Researcher: The target is a Pirin N-terminal domain-containing protein: MSPQFRKIDAATLHYLPASDRHPADTYFHFSFAAYHNPDNIQFGALRVLNDDNVNPHDGFGRHPHRDMEIVSYVVSGKLTHWDNATKVEATLGRGDVQVVTAGTGVWHSELNRDDEWCRFLQIWILPPAANLPVRYAQRRFDPEARLNRLLHIVGNTDNRHEVPLYLNQDVNLYVSELQDPEARVTFTVQAGRQAYVNNIEGRVAVKGVAELDERDALEVVGPAELEFSLAGPTAHFIVIEMAESAER

The starting nanobody, numbered sequentially along its chain, is: EVQLVESGGGLVQPGGSLRLSCAASRFNLFFALNYWVRQAPGKGLEWVSEIGGFVDYTKYPDSVKGRFTISRDNAKNTLYLQMNSLRPEDTAVYYCAAFPLVPYYYDDDDDLVYRGQGTLVTVSS

Modeller: Every structure and binding outcome here is predicted, and none is measured.

Researcher: The first step is N28P/F30I, in CDR1. Binder N28 shares a backbone hydrogen bond with target A33, and binder F30 rests on target R47 and L126. Is it a predicted help, a hindrance, or neither?

Modeller: A large hindrance. No reliable pose emerges. Proline lacks a backbone NH and may distort the loop, though either swap could be responsible.

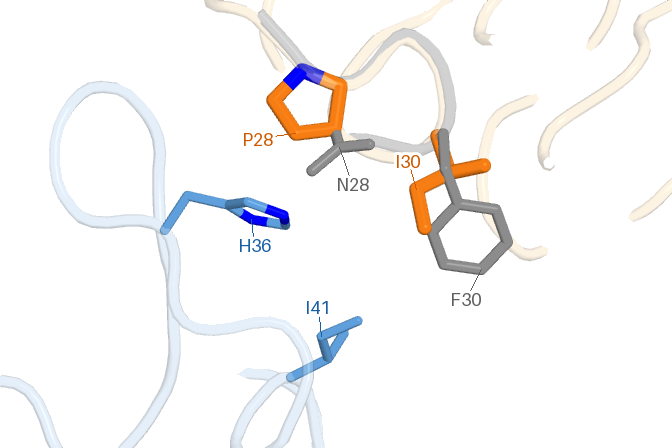
N28P/F30I near target H36 and I41, with the old binder overlaid on the new pose, old side chains gray, new ones orange and target residues blue. These views use one predicted model apiece and draw its polar contacts as dashes; only those that persist from model to model count as bonds in the text.

Researcher: V102I/Y104I changes CDR3. The valine touches target F32 and W124; the tyrosine hydrogen-bonds to target H22 and meets F32, A33 and F60. Is modelled binding stronger or weaker?

Modeller: About equal. Binder I102 adds target A33, while binder I104 makes no lasting contact. Its neighbour Y105 reaches target R21, perhaps compensating.

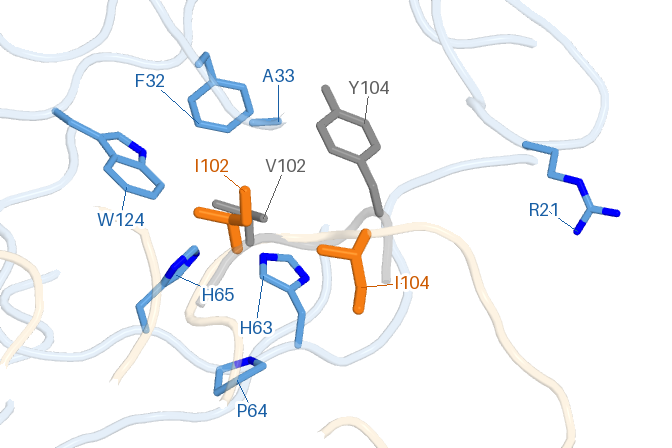
V102I/Y104I with target R21, F32, A33 and W124.

Researcher: Consider L101I/P103N. The leucine lies along target P64 to R66, its backbone bonding to H65, and the proline meets target F60 and H63. Does this raise, lower, or preserve predicted binding?

Modeller: Lowers it sharply, leaving no dependable pose. Branching near the backbone or losing proline's rigidity might reshape CDR3.

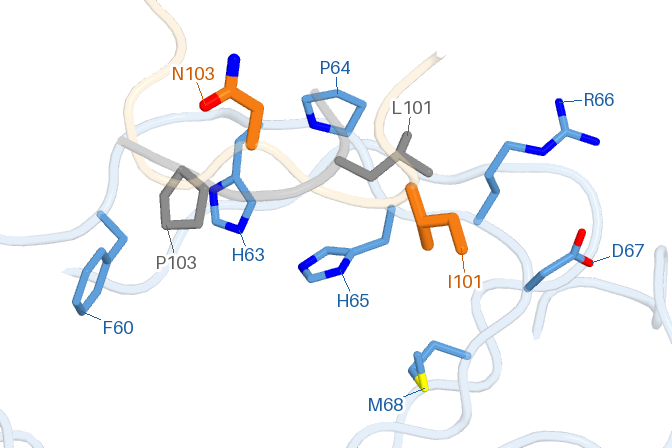
L101I/P103N with target F60 and H63 to R66.

Researcher: F30Y adds a hydroxyl to the ring against target R47 and L126. Does it compromise predicted binding relative to the template, our best design so far?

Modeller: No, it roughly matches it. The ring keeps target R47 but leaves L126, apparently at little cost. The template stays.

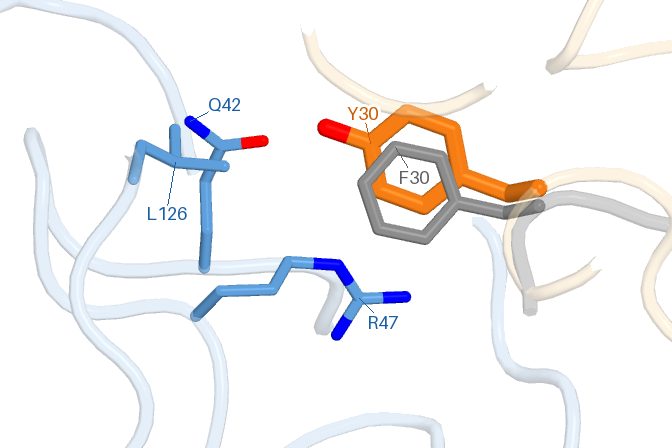
F30Y with target Q42, R47 and L126.

Researcher: In F31M/F54Y, the first ring touches target S31, F32, R47, V48 and W124. The second, in CDR2, touches target D67, M68, W124 and L126. What's the verdict?

Modeller: Favorable: stronger predicted binding, making this the template. Binder M31 keeps target F32 and W124, binder Y54 keeps target M68 and W124, and binder F30 gains target I41. Flexible methionine may fit the aromatic patch more easily, but neither swap can be credited alone.

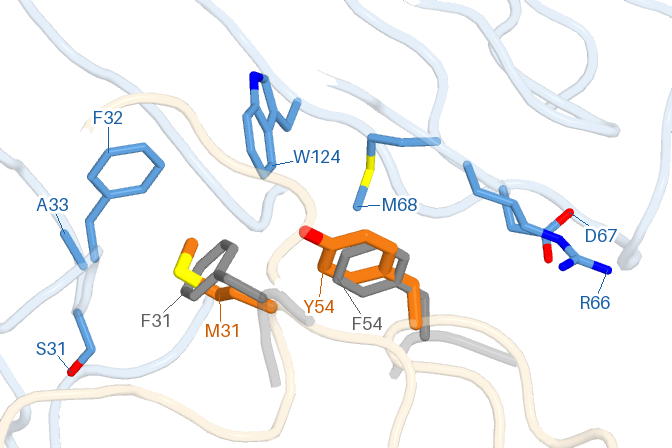
F31M/F54Y with target F32, M68 and W124.

Researcher: P103L/Y104R replaces the proline on target F60 and H63 and the tyrosine bonded to target H22. Is computed binding preserved, improved, or reduced?

Modeller: Reduced. The arginine forms salt bridges with target D52 and E110, while the leucine only grazes target H63 and P64. Pairing charges probably fails to repay the lost packing.

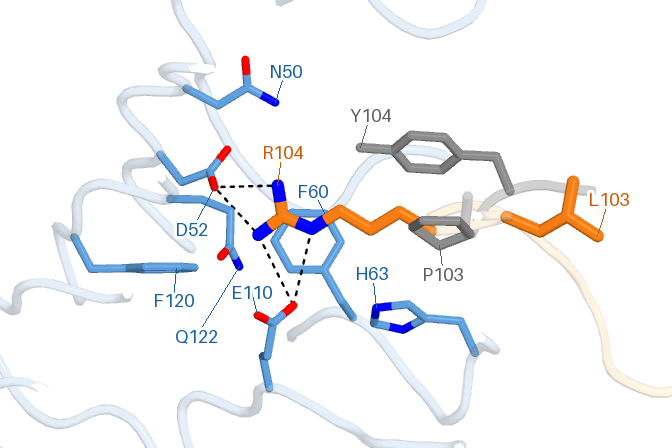
P103L/Y104R with target D52, F60, H63 and E110, the old binder overlaid on the new pose.

Researcher: P100Y/Y104W replaces that same tyrosine and a proline that brushes target P64. A help, a hindrance, or neither?

Modeller: A large predicted hindrance. Binder Y100 skims target A33, and binder W104 meets target H63. Binder F99 and L101 lose target P64, and the backbone bond to target H65 goes, suggesting that added bulk displaces the loop.

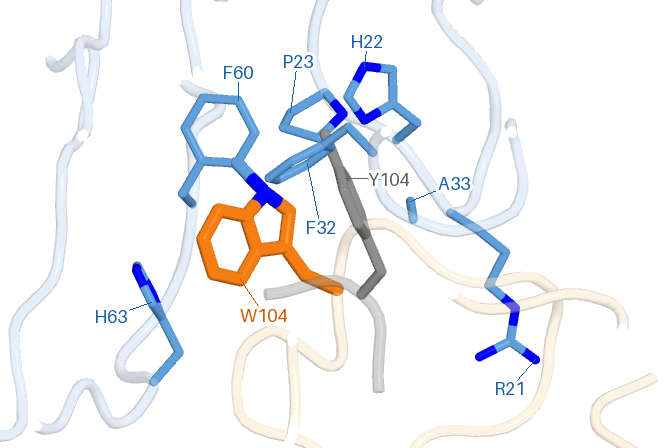
Y104W with target H22, F32, F60 and H63.

Researcher: N28W replaces an asparagine that now hydrogen-bonds to target A33, Y35 and H36. Stronger or weaker?

Modeller: Much weaker in the prediction, with no trustworthy placement. Tryptophan presumably cannot reproduce that compact polar network.

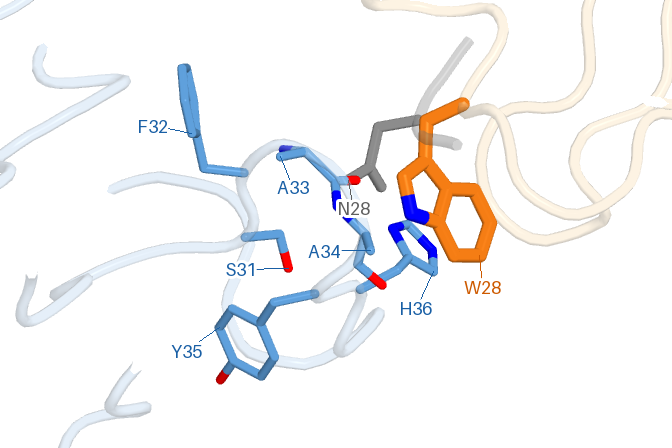
N28W with target A33, Y35 and H36.

Researcher: Consider M31F/L101F. The methionine sits on target F32 and W124, the leucine along target P64 to R66. Does it raise, lower, or preserve modelled binding?

Modeller: Lowers it greatly. The rings may crowd these sites, but without a settled pose, contacts cannot explain it.

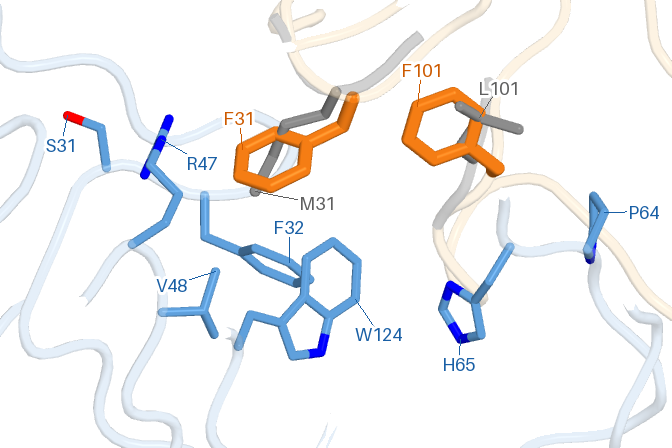
M31F/L101F with target F32, P64, H65 and W124.

Researcher: V102I alone enlarges the side chain against target F32 and W124. Does it compromise expected binding?

Modeller: No, it about matches the template, which stays. Isoleucine keeps both contacts and adds target A33, so there seems to be room but little reward.

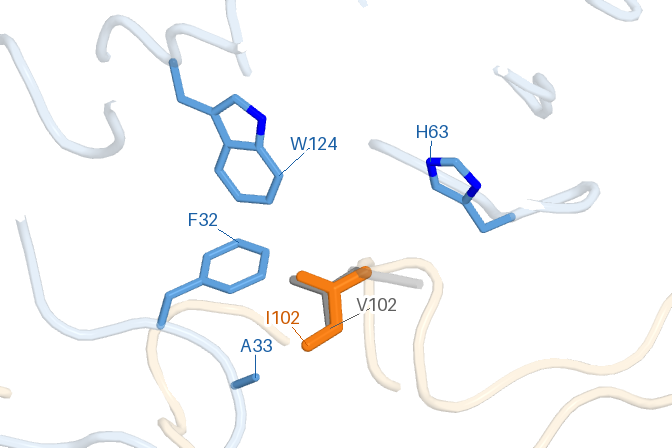
V102I with target F32, A33 and W124.

Researcher: Y57D, in CDR2, removes a tyrosine that hydrogen-bonds to target R66 and leans on A130. What's the verdict?

Modeller: Favorable: stronger computed binding, and it joins the template. Aspartate keeps target A130 and hydrogen-bonds to N131. That bond may outweigh repulsion from nearby target D67.

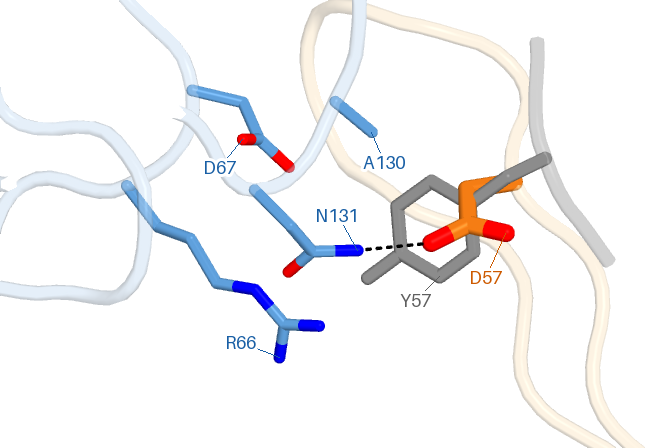
Y57D with target R66, D67, A130 and N131.

Researcher: N28H/P103Q alters the asparagine bonded to target A33, Y35 and H36, and the proline on target F60 and H63. Is predicted binding preserved, improved, or reduced?

Modeller: Greatly reduced, with no convincing pose. Lost hydrogen bonds or a looser CDR3 could each contribute.

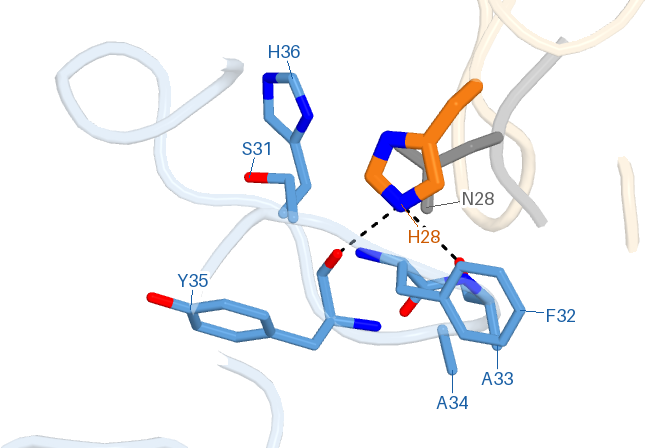
N28H with target A33, Y35 and H36.

Researcher: N28S/Y105K shortens that asparagine and replaces a CDR3 tyrosine with no stable contact. Help, hindrance, or neither?

Modeller: A large hindrance, as modelled. Serine bonds only to target H36. Lysine gains a salt bridge with target D58 and a backbone bond with R21, but binder V102 loses target W124, and binder Y104 loses target A33. The new attachments may pull CDR3 out of place.

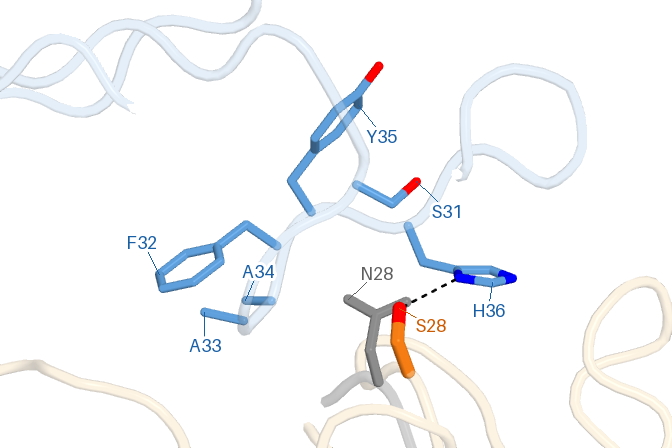
N28S with target A33, Y35 and H36.

Researcher: In Y54W/Y106K, the first tyrosine rests on target M68 and the second, in CDR3, grazes target R62. Stronger or weaker?

Modeller: Predicted weaker. Tryptophan contacts target M68 and W124 and bonds to the R66 backbone, while lysine finds no steady partner. These contacts don't readily explain the decline.

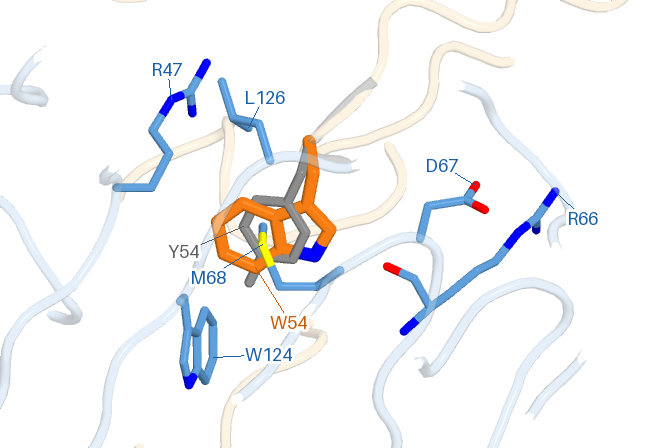
Y54W with target R66, M68 and W124.

Researcher: Consider N28W on the template carrying D57, where the asparagine still bonds to target A33, Y35 and H36. Does it raise, lower, or preserve computed binding?

Modeller: Lowers it steeply. Tryptophan lies against target H36 and I41, but binder framework residue A75 loses its backbone bond to target H36. This packing seems a poor substitute for the hydrogen bonds.

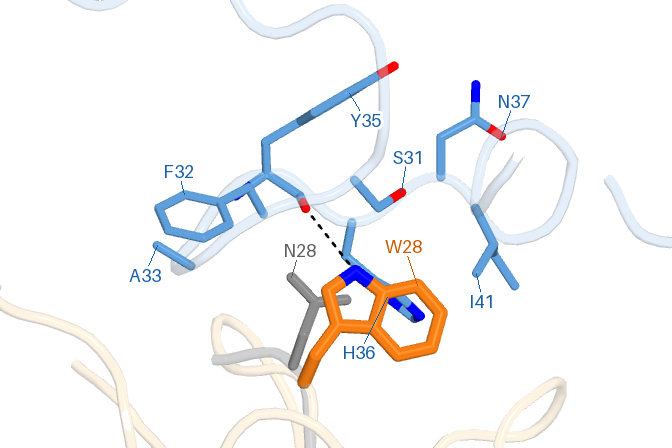
N28W with target A33, H36 and I41.

Researcher: N28W/F30Y replaces that asparagine together with the phenylalanine on target I41 and R47. Does it compromise predicted binding?

Modeller: No, it's an improvement, and becomes the template. Both new rings touch target H36; the tyrosine also hydrogen-bonds to it and contacts target I41. Only a hydroxyl separates this from the previous step, so that bond plausibly makes tryptophan workable. F30Y alone is neutral on the starting design, suggesting the swaps cooperate.

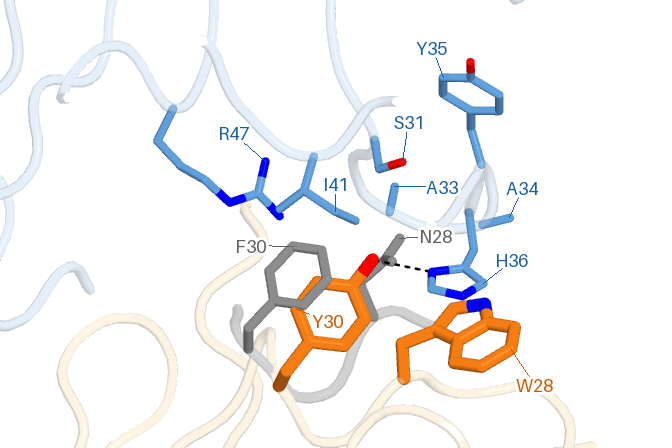
N28W/F30Y with target H36, I41 and R47.

Researcher: In M31F/D108P, the methionine touches target S31, F32 and A33, and the CDR3 aspartate bonds to the backbone of target R62. What's the verdict?

Modeller: Unfavorable: far weaker predicted binding. Phenylalanine adds target R47, proline loses the bond, and binder Y30 leaves target H36 and I41 for R47. Either a rearranged CDR1 or the lost CDR3 bond could be responsible.

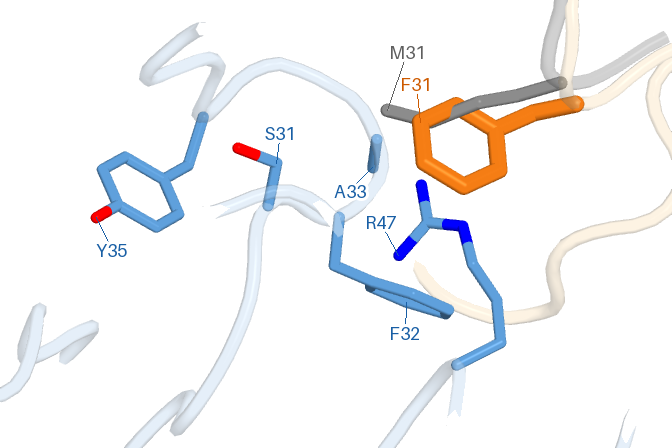
M31F with target S31, F32, A33 and R47.

Researcher: Which design is best overall?

Modeller: The one carrying N28W/F30Y/F31M/F54Y/Y57D, predicted to bind far better than the start, with a confidently modelled interface: EVQLVESGGGLVQPGGSLRLSCAASRFWLYMALNYWVRQAPGKGLEWVSEIGGYVDDTKYPDSVKGRFTISRDNAKNTLYLQMNSLRPEDTAVYYCAAFPLVPYYYDDDDDLVYRGQGTLVTVSS

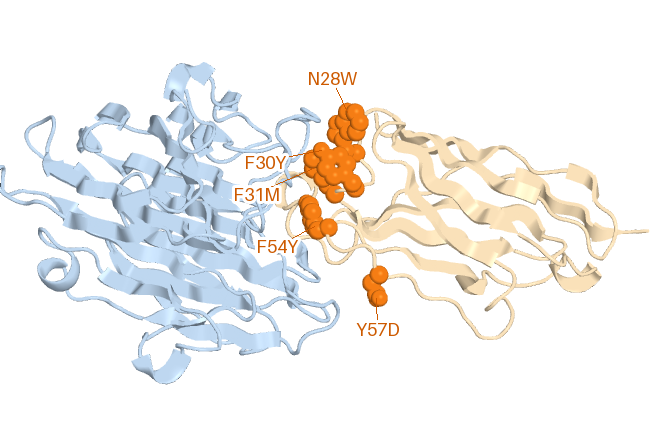
The final complex, target pale blue and binder pale orange, with side chains that differ from the start as orange spheres.

Researcher: What does this target want from a binder?

Modeller: The predictions favor both hydrogen bonding and packing at target H36, supplied by binder N28 or, better, W28 paired with Y30. They favor binder M31 with Y54 against target F32, M68 and W124, and a small polar aspartate at binder position 57 beside target N131.

In CDR3, they favor keeping L101, P103 and an aliphatic residue at 102. Binder Y104 fills an aromatic patch around target H22, F32 and F60, although isoleucine is tolerated there alongside V102I. Binder Y106 packs against target P64 and W107, and binder D108 holds the backbone of target R62.

They disfavor replacing binder N28 without Y30. Judging only from paired swaps, they also disfavor restoring F31, replacing the CDR3 prolines, or introducing positive charges at binder positions 104 to 106, even when salt bridges form.